# A minibinder at the surface of neurotensin receptor R8

The target is neurotensin receptor R8, from Escherichia coli.

Target sequence: MTNITDRHTLRRMSWSELTTAAQDAELKRDYERARMVWSFALHVATTTINKNLAIAHIRRCDTLLHKSKAVPGNNPCGSGQRV

Starting binder sequence: SDEENDEFYKYLEKLAKKYKGKAGKYLKEFADAIKSKKASEATIKKLKNKALKALKKAVKEKGIEEDFSKEDFGDLASLLNDLAYEYKREKLAA

A model of the two together, with the target as the first chain:
């Protein structure tokens, strides 16, 4: 969850600083933070290549967040395996 | 995804053909090393740094390379850094 102070810091960061921070978050598997930082990188991106890089990482973070919040491979019916 | 990486590799190969000399050579070697999946992380990082150094020197010496601005150098640096990072991430997951 992003607080105002954290967003204030991120808004002053360069593309290089933002992408490094986002990559570090991804290596720690903190995909909520990584997605947030990549979103700030997208905001400062001025070229198509940098925009596409940020978008690709945001998509992957979203996919990984979706998988981590959903129980992969489990049936939602709560089959006898979980109960 | 493989499709997204394939687009980036095609872009690198176009640039490697466009820039003769060391810049083009190291861009091609970097792309080939990434695609092979057999190079060490240290080799990938070294080729990245060599490519960026050669590109920076070429831009500085020629001033204006047709459509290659400071912004284009920044974009290529971003792409090479991201591909090297992805290679490292994949190796750590293996």
């Amino acid at each position: 969850m992003t607080n105002i102070t954290d967003r204030h810091t991120l808004r002053r960061m360069s593309w290089s600083e933002l992408t490094t921070a986002a990559q570090d978050a991804e290596l720690k598997r903190d995909y909520e933070r990584a997605r947030m930082v990549w979103s700030f990188a997208l905001h400062v991106a001025t070229t198509t290549i940098n925009k596409n890089l940020a978008i690709a990482h945001i998509r992957r973070c979203d996919t990984l967040l979706h998988k981590s919040k959903a129980v992969p491979g489990n049936n939602p019916c709560g089959s006898g395996q979980r109960v | 995804s493989d499709e997204e990486n394939d687009e980036f590799y095609k872009y690198l190969e176009k640039l490697a053909k466009k820039y003769k000399g060391k810049a083009g050579k190291y861009l091609k070697e970097f792309a080939d090393a990434i695609k092979s999946k057999k190079a060490s992380e240290a080799t990938i990082k070294k080729l990245k740094n060599k490519a960026l150094k050669a590109l920076k020197k070429a831009v500085k010496e020629k001033g204006i390379e047709e459509d290659f601005s400071k912004e284009d150098f920044g974009d290529l640096a971003s792409l090479l850094n991201d591909l090297a990072y992805e290679y490292k991430r994949e190796k750590l997951a293996a």

All structures and changes in binding described here are computed predictions, not experimental observations.

## The contacts with target T47, I49 and L53

The first mutant, D75V/Y85H, is predicted to be strongly deleterious. Both positions lie in binder helix 4. D75 hydrogen-bonds to target T47 and rests against T47 and I49, while Y85 covers target Q23, E26, L27 and H57. Valine cannot make that hydrogen bond, and histidine offers a smaller ring. No reliable binding mode emerges, and this mutant alone cannot separate the two effects.

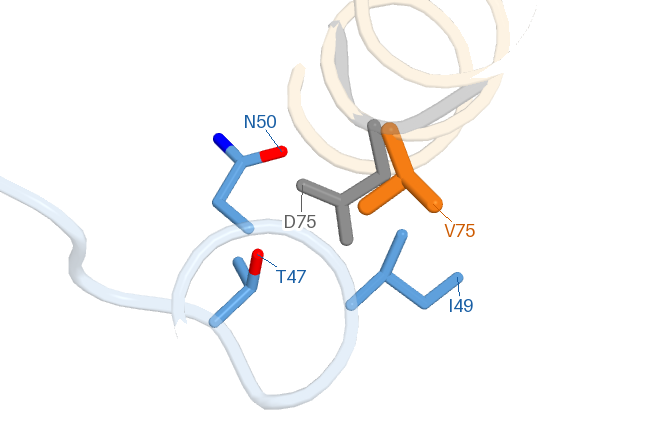
D75V laid onto the earlier pose beside target T47, I49 and N50, with the old side chain gray, the new one orange and target residues blue. Here and below, any dashes link polar atoms that lie close in one sampled model; some don't hold up in repeat predictions, and the text doesn't count them.

F8L/D75N, also made from the starting design, is a poorer predicted binder. F8, in binder helix 1, originally touches target L53. Leucine shrinks that side chain, while asparagine keeps the shape of D75 without its charge. Either change could be responsible, and the mutant's placement is too uncertain to reveal new contacts.

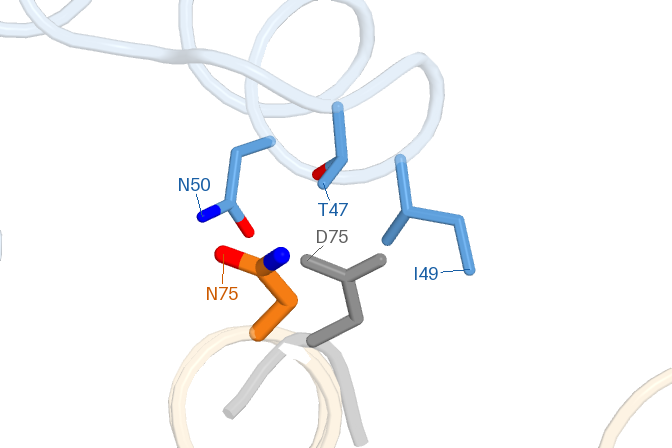
D75N laid onto the earlier pose, with target T47, I49 and N50.

## The patch around target E26, L27 and R60

Y85H alone is predicted to be strongly deleterious. Besides lying across target Q23, E26, L27 and H57, the tyrosine hydrogen-bonds to E26. The mutant has no dependable pose, but the smaller, more polar imidazole probably covers this patch less well. This change could account for the first mutant's result, leaving the effect of D75V unknown.

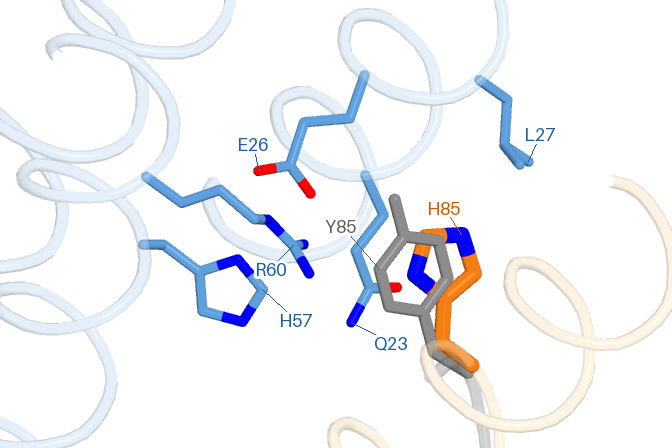
Y85H laid onto the earlier pose, with target Q23, E26, L27, H57 and R60.

R89E, one turn further along helix 4, gives a much poorer predicted binder. R89 leans on target L27 and R60, despite sharing the latter's positive charge. Reversing the charge might seem helpful, yet no convincing complex results. The long arginine side chain may contribute more through packing than it costs in repulsion.

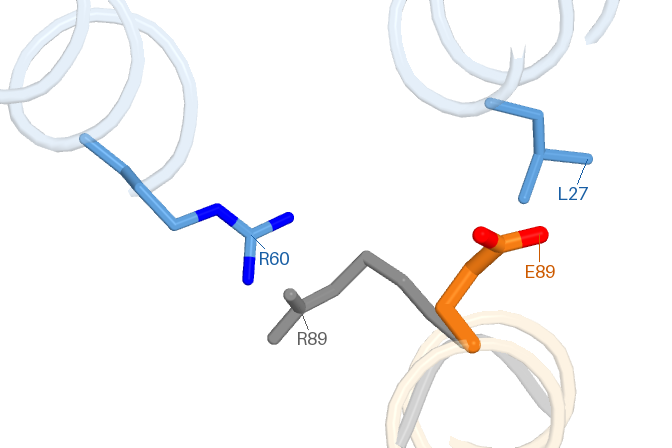
R89E laid onto the earlier pose, with target L27 and R60.

For E86N, in the same helix, the prediction is strongly deleterious. E86 forms a salt bridge with target R60 while sitting near the like-charged target E26. A short, neutral asparagine would remove both attraction and repulsion. Its contacts are uncertain, but the result suggests that the salt bridge matters more.

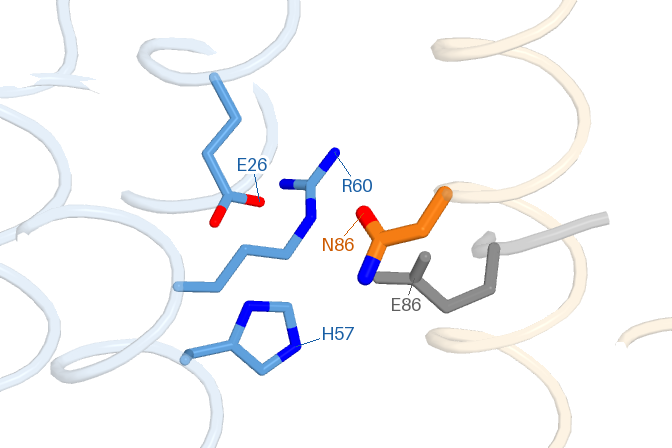
E86N with target E26, H57 and R60.

## The flanks at target I49 and R60

Y11W, in binder helix 1, is a far poorer predicted binder. Y11 lies against target I49, whereas the tryptophan mutant cannot be placed with confidence. Although both residues are aromatic, the larger indole may be hard to accommodate here.

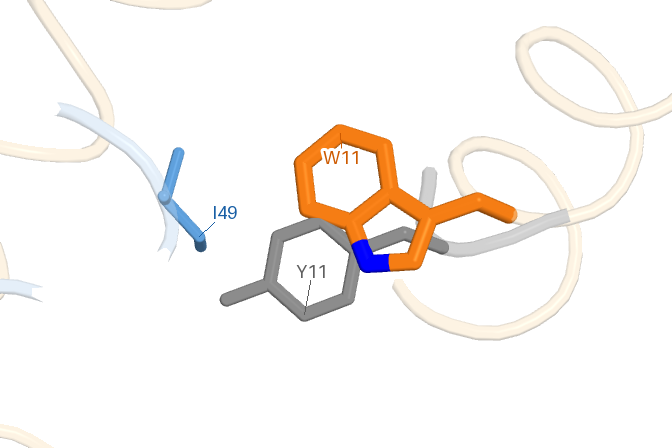
Y11W laid onto the earlier pose, with target I49.

E86Y is predicted to be strongly deleterious. Tyrosine can stack against arginine, but it cannot reproduce the salt bridge to target R60, and no reliable pose appears. That a small amide and a large ring both fare badly points to a need for the negative charge. The starting sequence remains the working design.

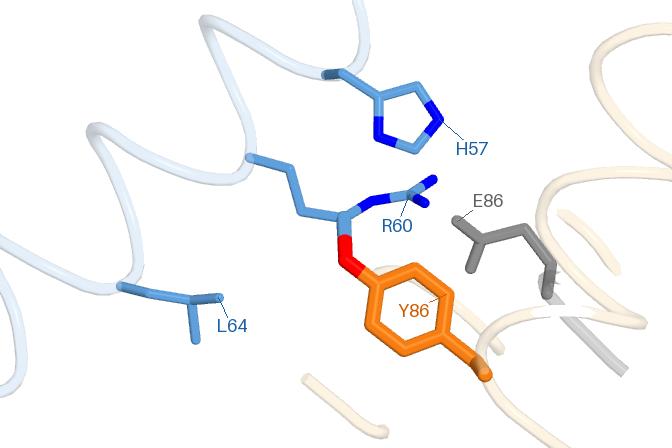
E86Y with target H57, R60 and L64.

## The centre around target H57

D82N/Y85F is predicted to be beneficial and becomes the working design. In helix 4, N82 retains the aspartate's hydrogen bond to target H57 and its contact with L53, though it no longer packs against H57. F85 covers the same target residues as the tyrosine, without the hydrogen bond to E26. Elsewhere, binder L79 gains contact with target I49, binder F8 leaves target L53, and binder E86 is no longer close to target E26.

The ring at position 85 thus appears to matter more than its hydroxyl, and reduced charge repulsion may help. Neither change can be credited alone.

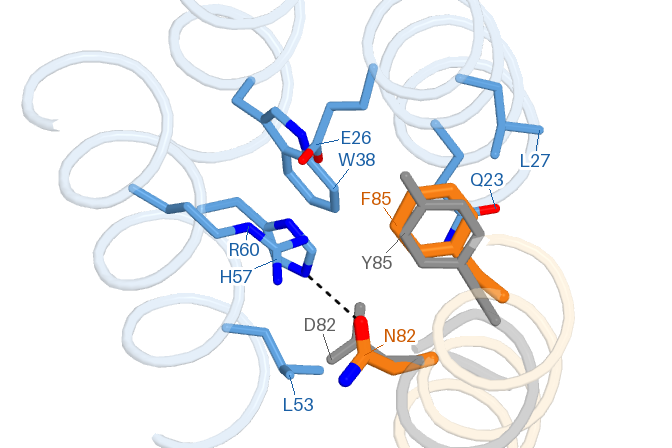
D82N/Y85F with target Q23, E26, L27, W38, L53, H57 and R60.

## The polar contacts with target T47, W15 and N50

Against this working design, D75G is a much poorer predicted binder. The hydrogen bond to target T47 and the packing against T47 and I49 disappear. The binder adopts a different pose, in which G75 only grazes target W15 and L53. The aspartate may help fix the binder's position on the target's loop, and glycine may also loosen helix 4.

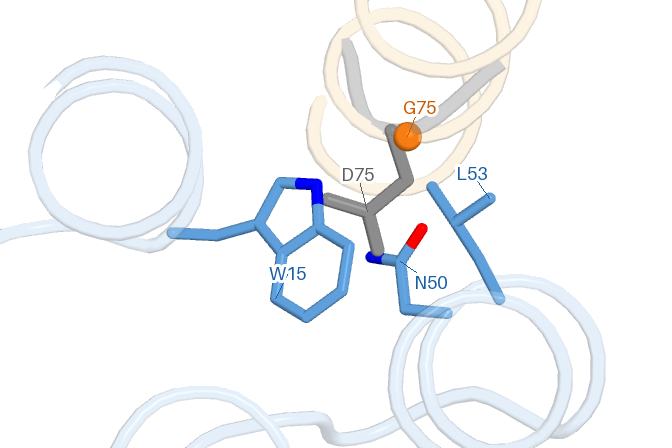
D75G with the old binder laid onto the new pose, beside target W15, N50 and L53.

S78Y is predicted to be highly deleterious. S78, in helix 4, hydrogen-bonds to target W15 and N50. Tyrosine also has a hydroxyl, but carries it much further from the backbone on a ring that probably does not fit. The mutant has no well-defined pose.

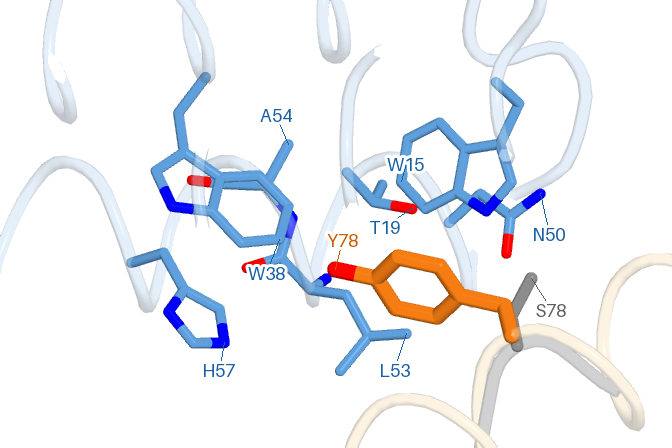
S78Y laid onto the earlier pose, among target residues including W15, W38, N50 and L53.

S78D yields a far poorer predicted binder, again without a trustworthy pose. Aspartate is much smaller than tyrosine, but it is charged and, unlike serine, normally cannot donate a side-chain hydrogen bond. Together the two mutants suggest that the site between target W15 and N50 suits a small, neutral polar residue.

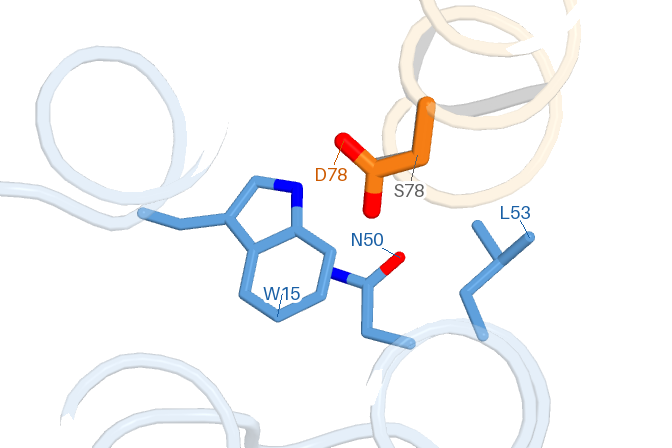
S78D laid onto the earlier pose, with target W15, N50 and L53.

## Binder helix 1 and the neighbouring face of helix 4

Y11E is predicted to be strongly beneficial and is carried forward with D82N/Y85F. In the preceding working design, Y11 no longer has a persistent target contact, whereas E11 rests against target I49. Other helix 1 residues also engage: E4 touches target A56 and recovers a salt bridge to R59 seen in the starting design, and F8 meets target N52.

Glutamate can pack through its methylene groups while leaving its charge exposed. A slimmer, flexible side chain may let the helix settle against the target, which would also fit the earlier result with bulky tryptophan.

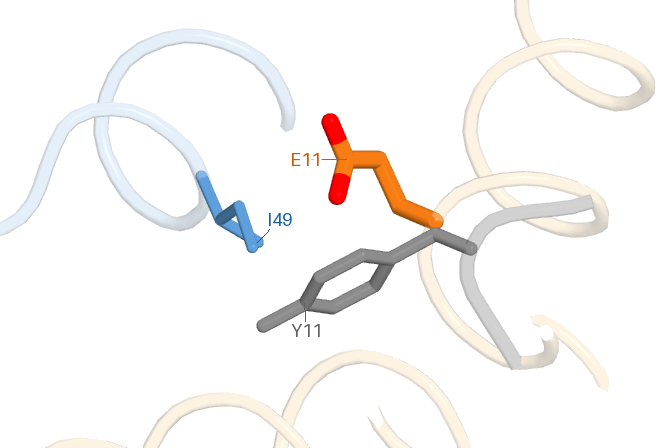
Y11E with the old binder laid onto the new pose, beside target I49.

E4Y/F85Y is a poorer predicted binder than the new working design. Y4 keeps contact with target A56 and reaches R60, but gives up the salt bridge to R59. Y85 restores the hydrogen bond to target E26, and binder E86 again lies near that like charge. The lost ion pair and the renewed repulsion are both plausible causes, and the added hydrogen bond does not appear to compensate.

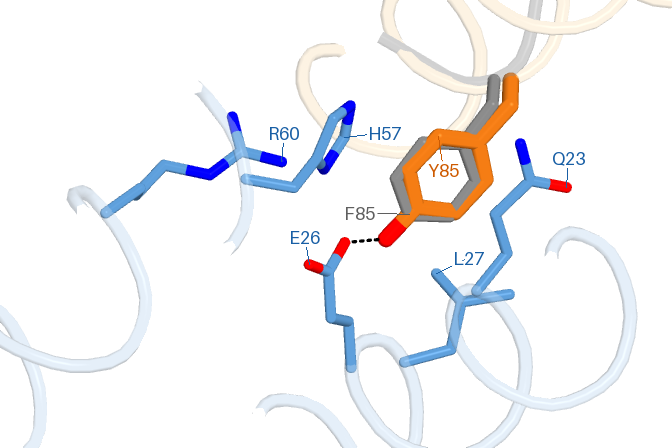
F85Y with target Q23, E26, L27, H57 and R60.

The helix 4 pair N81H/F85S is predicted to be strongly deleterious. N81 only brushes target Q23, while F85 spans target Q23, E26, L27 and H57. No credible pose is found for the mutant. Loss of the ring is the likelier cause, given Y85H, although a contribution from N81H cannot be excluded.

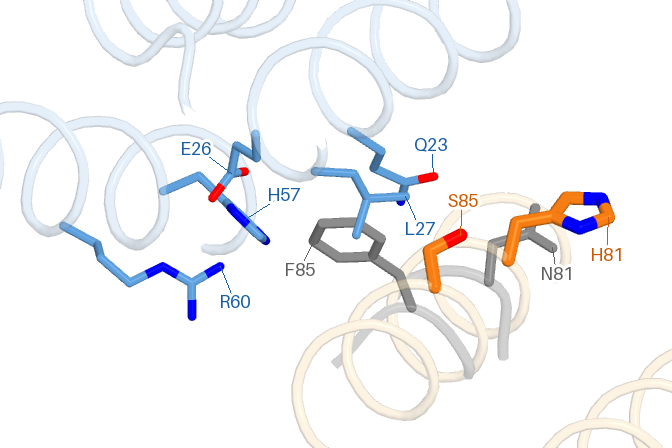
N81H/F85S laid onto the earlier pose, with target Q23, E26, L27, H57 and R60.

## The N-terminal part of binder helix 4

K70S is predicted to be essentially neutral and is not retained. Neither lysine nor serine makes a lasting contact with the target, consistent with a position outside the interface.

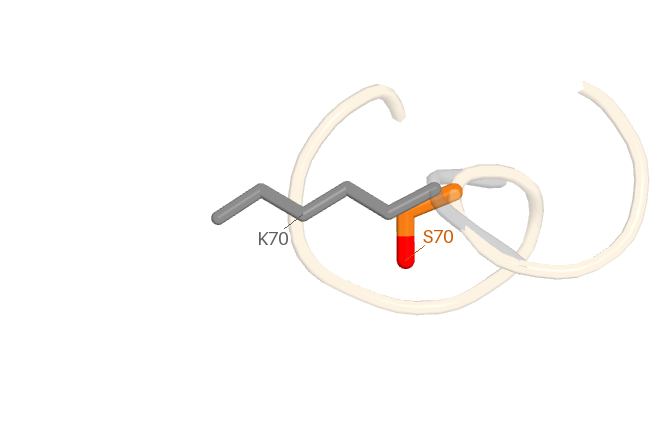
K70S, with no target residue near enough to be drawn.

D75P makes a much poorer predicted binder. Proline cannot supply the aspartate's hydrogen bond to target T47, and it lacks the backbone NH used in a regular helix. With the mutant's pose unresolved, lost contacts at target T47 and I49 cannot be distinguished from distortion of helix 4.

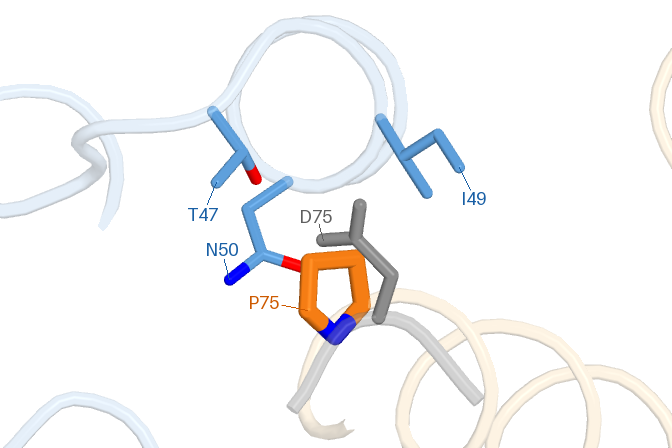
D75P with target T47, I49 and N50.

## The whole interface

The best design carries Y11E/D82N/Y85F. It is a far better predicted binder than the starting design, and its interface is modelled with confidence.

Final binder sequence: SDEENDEFYKELEKLAKKYKGKAGKYLKEFADAIKSKKASEATIKKLKNKALKALKKAVKEKGIEEDFSKEDFGDLASLLNNLAFEYKREKLAA

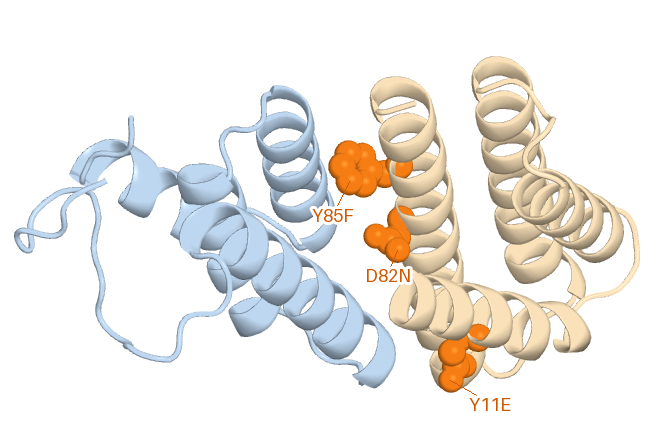
The final complex, with the target pale blue, the binder pale orange and side chains that differ from the start as orange spheres.

The predictions favor a binder whose helix 4 carries most of the interface. They favor aspartate at 75 for target T47 and I49, a small hydroxyl side chain at 78 for target W15 and N50, and a hydrogen-bonding residue such as asparagine at 82 for target H57. Further along, they favor a phenyl ring at 85 over target Q23, E26, L27 and H57, glutamate at 86 paired with target R60, and arginine rather than glutamate at 89. Binder E71, L79 and K88 add packing against target T47, I49 and L27 respectively, though their preferences are untested.

On helix 1, the favored arrangement has glutamate rather than a large aromatic at 11, beside target I49. With it, binder F8 lies across target N52, L53 and A56, and binder E4 pairs with target R59.

The predictions disfavor glycine or proline at 75, bulk or negative charge at 78, a smaller polar residue at 85, and loss of the charge at 86. Where a large hydrophobic residue would displace a well-placed polar contact, as at 78 and 86, they favor keeping the polar contact.